The target is a nuclear transport factor 2 family protein from Mycobacterium sp.: MTDLAGSMGKLLAMWMDRDPQSRRSSIETYLAPDVEFRSPFGQARGYDELEKYSDFLQGKYPGTGFFVDGPVQVIGDYVRLPFVLKEHDGSTVATGQDFLRLAADGRAELMYAFFDE

The starting binder is a nanobody of 121 residues: QVQLQESGGGLVQAGGSLRLSCAASGRTISNYAMGWFRQAPGKEREFVAAISASGRRTNYADSVKGRFTISRDNAKNTVYLQMNSLKPEDTAVYYCAAGRGGAGEPYVEYWGQGTQVTVSS

Folding the sequences together gives this model.
Amino acid sequence: MTDLAGSMGKLLAMWMDRDPQSRRSSIETYLAPDVEFRSPFGQARGYDELEKYSDFLQGKYPGTGFFVDGPVQVIGDYVRLPFVLKEHDGSTVATGQDFLRLAADGRAELMYAFFDE
Amino acid sequence: QVQLQESGGGLVQAGGSLRLSCAASGRTISNYAMGWFRQAPGKEREFVAAISASGRRTNYADSVKGRFTISRDNAKNTVYLQMNSLKPEDTAVYYCAAGRGGAGEPYVEYWGQGTQVTVSS
Repeated sequence: MTDLAGSMGKLLAMWMDRDPQSRRSSIETYLAPDVEFRSPFGQARGYDELEKYSDFLQGKYPGTGFFVDGPVQVIGDYVRLPFVLKEHDGSTVATGQDFLRLAADGRAELMYAFFDE
Repeated sequence: QVQLQESGGGLVQAGGSLRLSCAASGRTISNYAMGWFRQAPGKEREFVAAISASGRRTNYADSVKGRFTISRDNAKNTVYLQMNSLKPEDTAVYYCAAGRGGAGEPYVEYWGQGTQVTVSS
């Protein structure tokens, strides 16, 4: 059985993936080429800008990772994806949720990140 | 469980048309994205087309854009692939696919048995 939470976990893991080739492969697997991404810290359209945003996150939060933090819900073409940003020692840096609109193949066309306070 | 059964394959001359059907049973497909893949002998299975659960979004491989159209009829629990302007390189076994997160390969939960399409020159 396909594990949607597992796939979303792999999507989230690309943000802090330090291997550029692995990161780009993940981006292309889980996000549409014309993806629109927005967060409180900025925005990115398409793969090149997503990589720049990932570079920004890795600089701001060195040694951290994003993980799925609760039930992943799907309604029609939309996904609510709860996440947690954790330090290497397991401590929580931030929580929030992503709102995604999926293309028919499952790659995200739209991804809005909502951080909790 | 969802069972998927393809039909409508066959032999067709280049330039011709075929319409494939994929009948689903066991569960309604209304919450599933649906798709088609194909596999030619000696090649890896490749994505052809997908349609979202809502039916509002579609994706096509570049090699079939403008020639193939995916559609769905949730009342009949069926998805279709209209294939126009067929070329010999379209020869393959065509597989129906279903997934709740999408019908691209990382998300496929269920596969059909396949139907042969052969395009002669």

The site on the target includes helix residues L4, S7 and M8; strand residues V74, I75, V79, R101, L102, A103, G106 and E109; and loop residues M1, T2, G76, D77, A104 and D105. Numbering runs sequentially along each chain, with no antibody scheme. All structures and binding effects described here are computed rather than measured. The starting nanobody, our first lead, has no reliably predicted placement on the target.

What happens when the nanobody's CDR3 takes the mutation G104->N?

Prediction: The candidate is less likely to bind, by the model. A polar amide replaces flexible glycine, but neither version docks convincingly, so contacts cannot explain the difference.

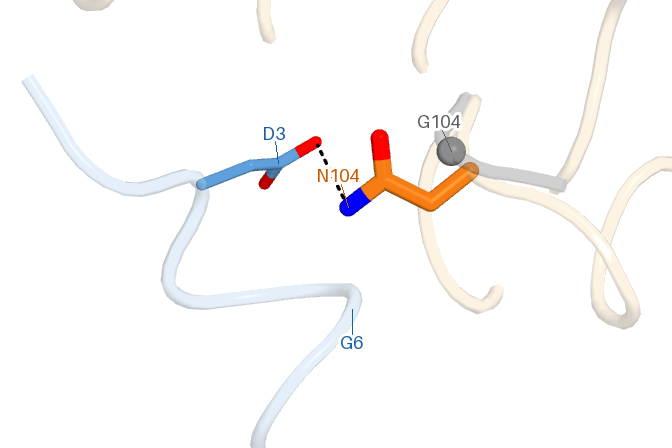
G104->N near target D3 and G6, with the old binder laid onto the new pose; close-ups show the old side chain gray, the new one orange and target residues blue. Each close-up shows one of several predicted models, with close polar atoms joined by dashes; a bond that most other predictions lack is treated as absent in the text.

How does G102->P, also in CDR3, fare?

Prediction: It comes out behind. Proline restricts the backbone, which may not suit this loop, though the placement remains too uncertain to tell.

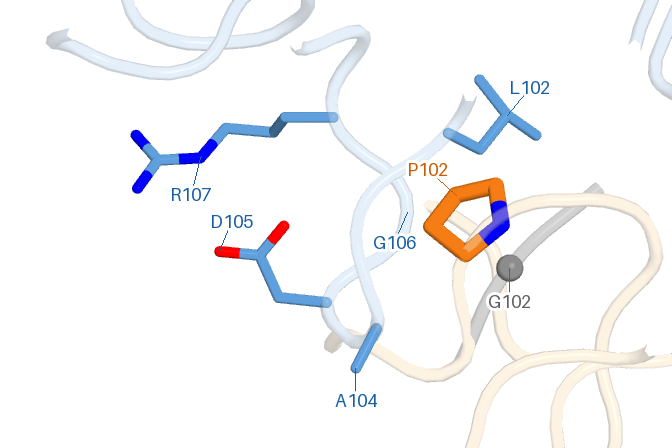
G102->P with target L102, A104, D105 and G106.

What about Y107->K in the same loop?

Prediction: The effect is negative. An aromatic ring gives way to a positive charge, with no dependable interface to interpret before or after.

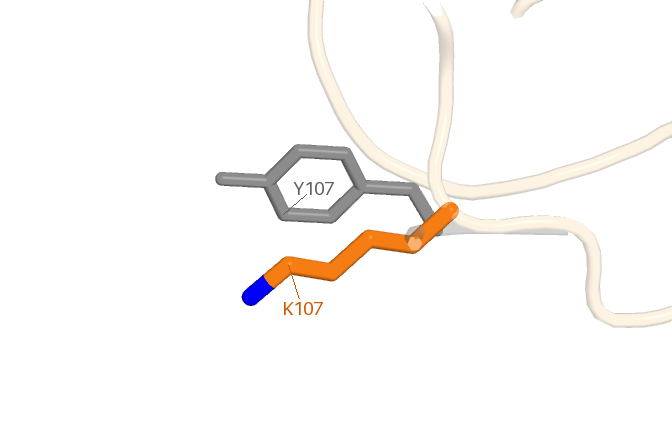
Y107->K, with the old binder laid onto the new pose and no target residue close enough to draw.

What follows from A53->M/G101->K, spanning CDR2 and CDR3?

Prediction: Affinity is lower. Both side chains grow, the docking stays unresolved, and neither mutation can be blamed individually.

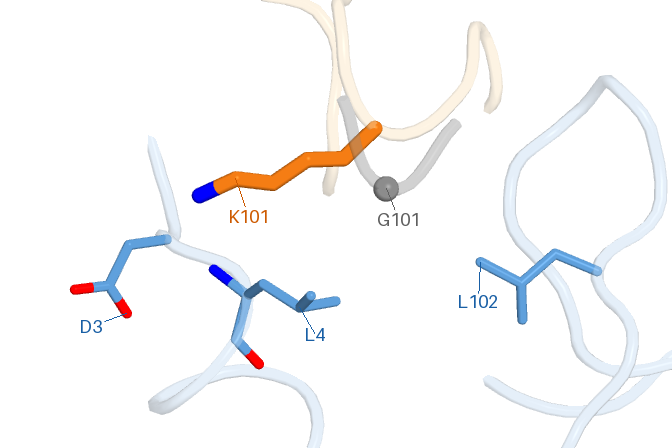
G101->K with target D3, L4 and L102.

How does the CDR3 pair G101->S/P106->R compare?

Prediction: This candidate is inferior by the score. Adding a hydroxyl and exchanging proline for a charged residue yields no trustworthy binding mode.

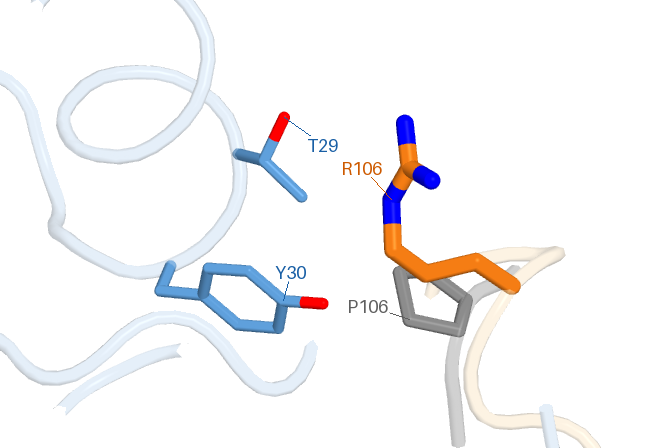
P106->R with target T29 and Y30.

What does R100->V do in CDR3?

Prediction: It falls behind. A short hydrophobic side chain replaces a long charged one, again without reliable contacts to say why. The starting sequence remains the current lead.

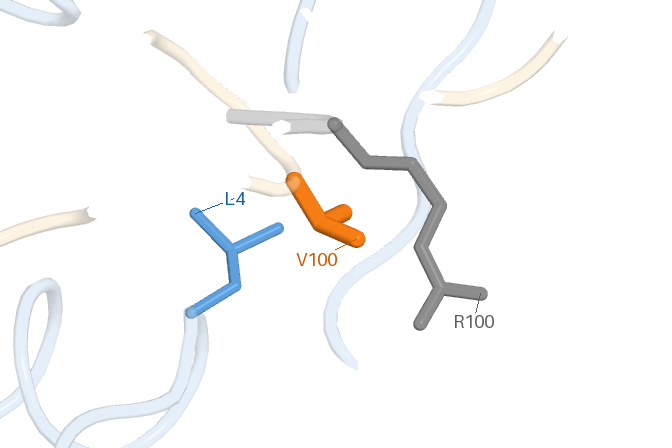
R100->V with target L4.

And R57->S, in CDR2?

Prediction: The candidate is far more likely to bind, by the model, and becomes the current lead. The nanobody now has a credible placement, with its S57 resting against target A103 and hydrogen bonding to the backbone of target A104. A small hydroxyl side chain plausibly fits close to this turn, where arginine would be too long.

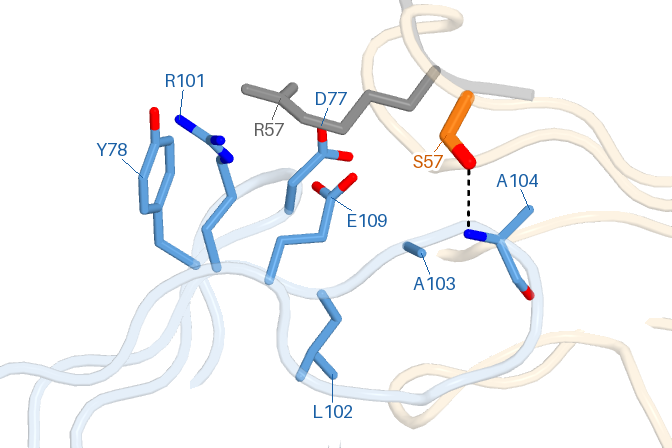
R57->S with target D77, R101, A103, A104 and E109.

What is the effect of Y107->N in CDR3?

Prediction: It is positive, and N107 is kept. The tyrosine lies against target S7, D105 and G106, whereas asparagine only grazes those residues and T2. Less contact is preferred here, perhaps because a smaller polar group is easier to accommodate at this polar edge.

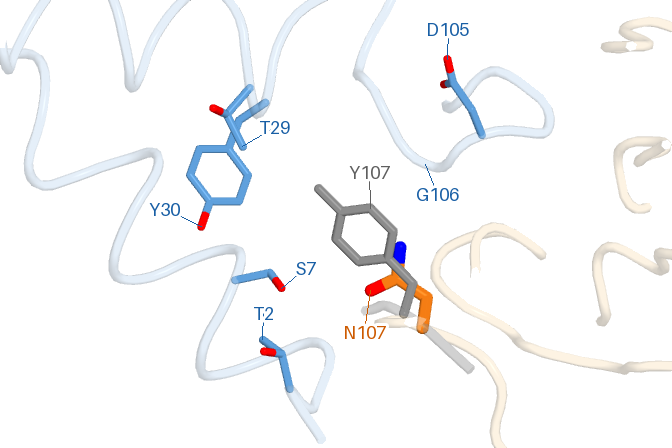
Y107->N with target T2, S7, D105 and G106.

What happens with A50->N/G104->N, in CDR2 and CDR3?

Prediction: Affinity is higher, and both mutations join the current lead. Binder position 50 touches target A104 before and after. Binder G104 only skims target A104 and D105, while N104 sits against D105 and hydrogen bonds to its backbone. Binder N59 meanwhile loses its own packing and hydrogen bond there.

The two mutations share the credit. Since G104->N alone sets the starting sequence back, its value may depend on the rest of the binder.

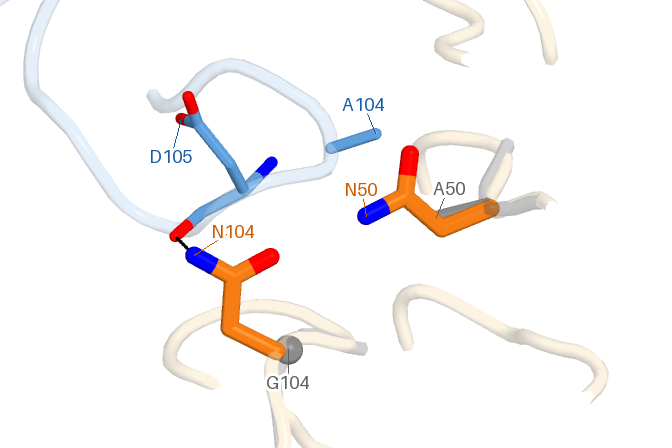
G104->N and A50->N with target A104 and D105.

What if two positions revert, through N50->A/N107->Y?

Prediction: The candidate is inferior by the score. Binder A50 still meets target A104, and Y107 exchanges asparagine's faint contacts for packing and a hydrogen bond with target S7. These contacts do not explain the decline, though it agrees with the earlier preference for N107.

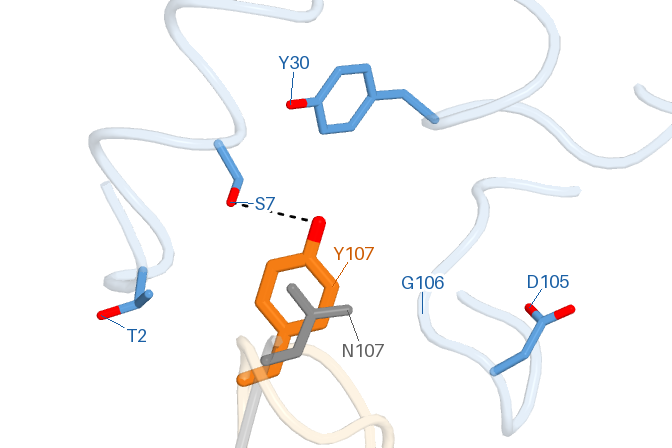
N107->Y with target T2, S7, D105 and G106.

How does CDR2 respond to S57->P?

Prediction: Affinity is much lower. Proline only brushes target A103, A104 and E109, and cannot make serine's hydrogen bond to the A104 backbone. Binder S52 gains a bond to target D77, but this apparently cannot compensate for the lost attachment or a stiffened loop.

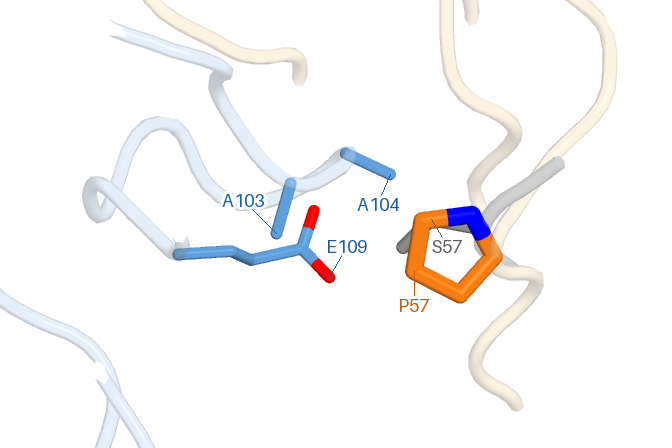
S57->P with target A103, A104 and E109.

What does one extra methylene do in CDR2, with N50->Q?

Prediction: The effect is negative. Glutamine keeps the contact with target A104, reaches D105 and hydrogen bonds to its backbone. The added contacts leave the loss unexplained, although the longer side chain may crowd a spot that binder N104 already serves.

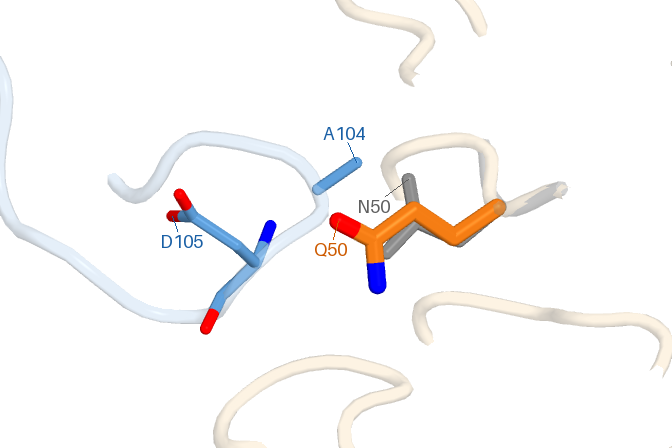
N50->Q with target A104 and D105.

How does S54->N, also in CDR2, turn out?

Prediction: It comes out behind the current lead. Binder S54 hydrogen bonds to target D77 through both backbone and side chain. Asparagine keeps only the backbone bond, while leaning on target G76 and D77, and binder S52 picks up a bond to D77. Serine's short hydroxyl seems better positioned for this carboxylate.

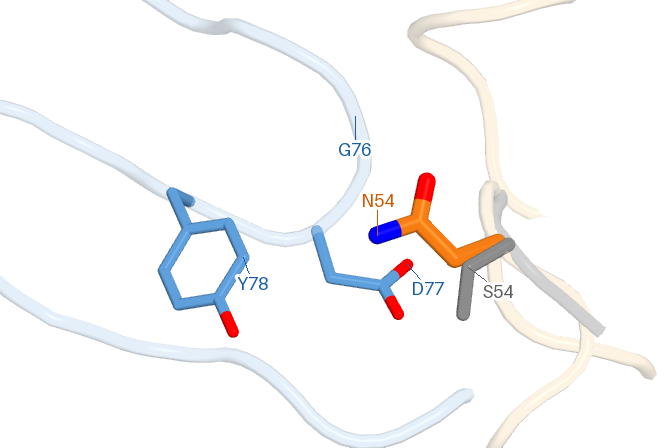
S54->N with target G76, D77 and Y78.

What comes of S30->T/N107->Y, in CDR1 and CDR3?

Prediction: The candidate is less likely to bind, by the model. Either residue at binder position 30 scarcely reaches target G76, and Y107 trades asparagine's light contacts for packing against target T2. The mutations are not separated, but tyrosine is again on the less favored side of a comparison with N107.

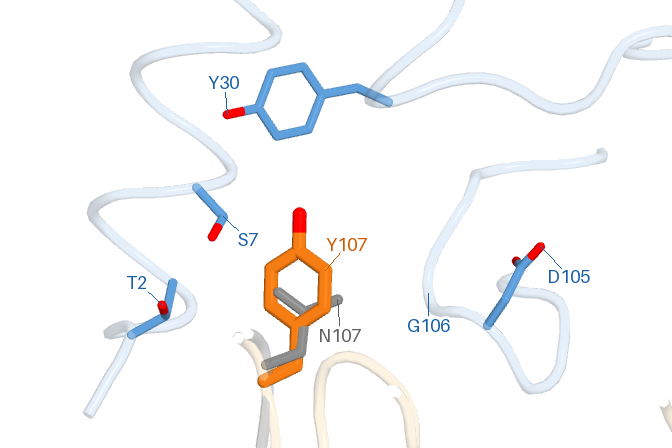
N107->Y with target T2, S7, D105 and G106.

What about N104->P in CDR3?

Prediction: It is greatly inferior by the score. Proline still lies against target D105, but the hydrogen bond to that residue's backbone disappears. This suggests that asparagine's amide matters, although proline may also distort the loop.

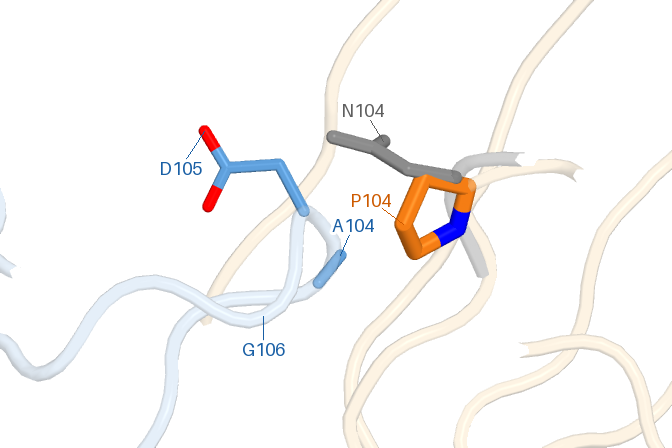
N104->P with target A104, D105 and G106.

What does a positive charge do in CDR2, with S52->K?

Prediction: The candidate comes out far behind. Serine simply rests on target A104. Lysine extends to target D77 and A103 as well and forms a salt bridge with target E109, but it also approaches the positively charged target R101.

Binder R56 loses its contact with R101, and binder S57 no longer packs against target A103. Charge repulsion and displaced neighbors probably outweigh both the salt bridge and a new bond from binder N107 to the target D105 backbone.

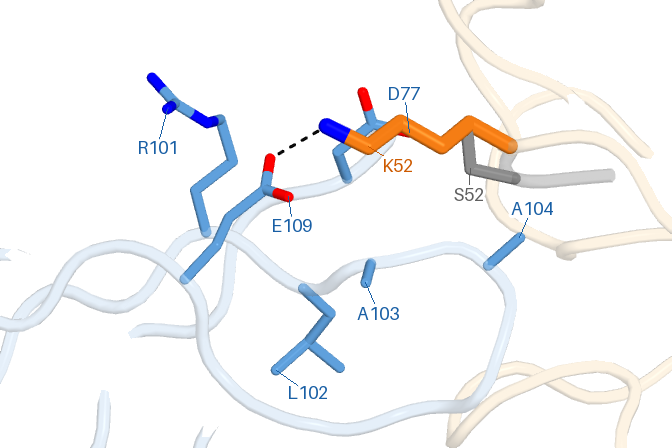
S52->K with target D77, R101, A103, A104 and E109.

How does G101->L in CDR3 fare?

Prediction: The candidate is more likely to bind, by the model, and becomes the current lead. Glycine hardly meets target L4, L102, D105 and G106, while leucine settles against L4 and M8 of the target helix. Binder R100 also gains contact with target L4, and binder E109 with target T2.

Covering this hydrophobic patch is the likely benefit. The earlier lysine and serine at this position come with other mutations and no reliable docking, so they offer no clean comparison.

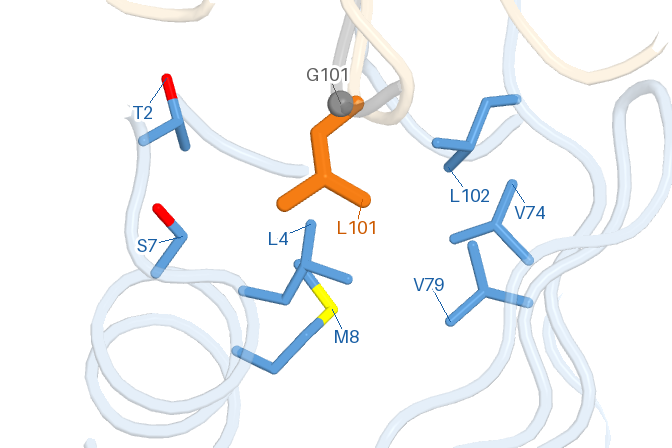
G101->L with target L4, M8, V74, V79 and L102.

What happens next door, with G102->T?

Prediction: Affinity is far lower. Glycine lightly touches target A104, D105 and G106. Threonine presses on the latter two and hydrogen bonds to the A104 backbone, and binder N50 and S57 also gain contacts with target A104.

However, binder A103 loses its backbone-to-backbone bond with target A104, and binder N104 loses both its bond and its packing at target D105. Glycine probably permits a close fit that a branched side chain disrupts, which would also agree with the result for proline.

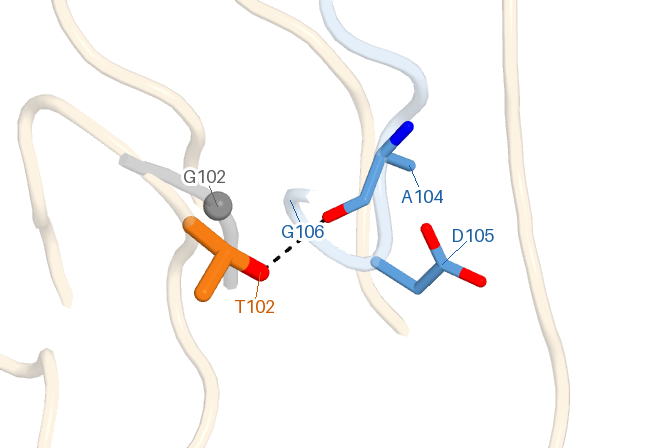
G102->T with target A104, D105 and G106.

The best design overall carries A50->N/R57->S/G101->L/G104->N/Y107->N. It has a confidently modelled interface and is predicted to be far more likely to bind than the start.

Its sequence is: QVQLQESGGGLVQAGGSLRLSCAASGRTISNYAMGWFRQAPGKEREFVANISASGRSTNYADSVKGRFTISRDNAKNTVYLQMNSLKPEDTAVYYCAAGRLGANEPNVEYWGQGTQVTVSS

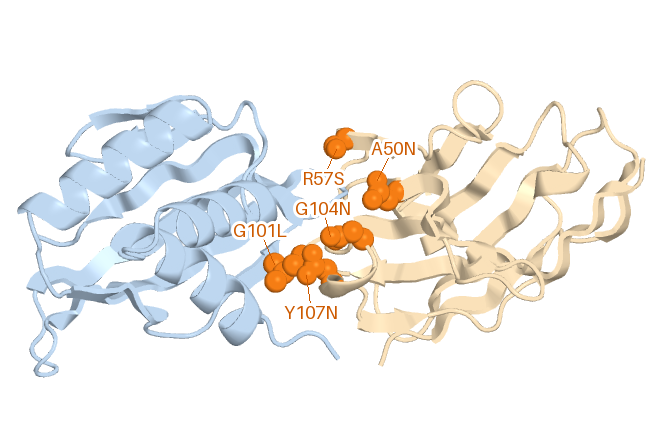
The final complex, with the target pale blue, the binder pale orange and side chains that differ from the start as orange spheres.

Against this target, the predictions favor a binder that holds the A103–G106 turn with compact residues and hydrogen bonds to its backbone. On the binder, that means a small hydroxyl at S57, amides at N50 and N104, a small S52, and glycine at 102, which appears to let binder A103 pair its backbone with target A104.

Two neighboring patches complete the modelled interface. Target D77 takes hydrogen bonds from binder S54 and the A53 backbone, plus a salt bridge from R56, while binder N31 contacts target I75 and G76. The hydrophobic target residues L4, M8 and V74 are covered by binder L101 and R100, with leucine favored over glycine at 101. At the edge, binder N107, E109 and Y110 meet target M1 and T2.

The predictions disfavor, on the binder, proline at 57, 102 or 104, arginine at 57, threonine at 102, tyrosine at 107, larger replacements for N50 or S54, and lysine at 52 beside target R101. An added hydrogen bond or salt bridge is no guarantee of higher predicted affinity, especially when it disturbs the existing hold on the target's turn.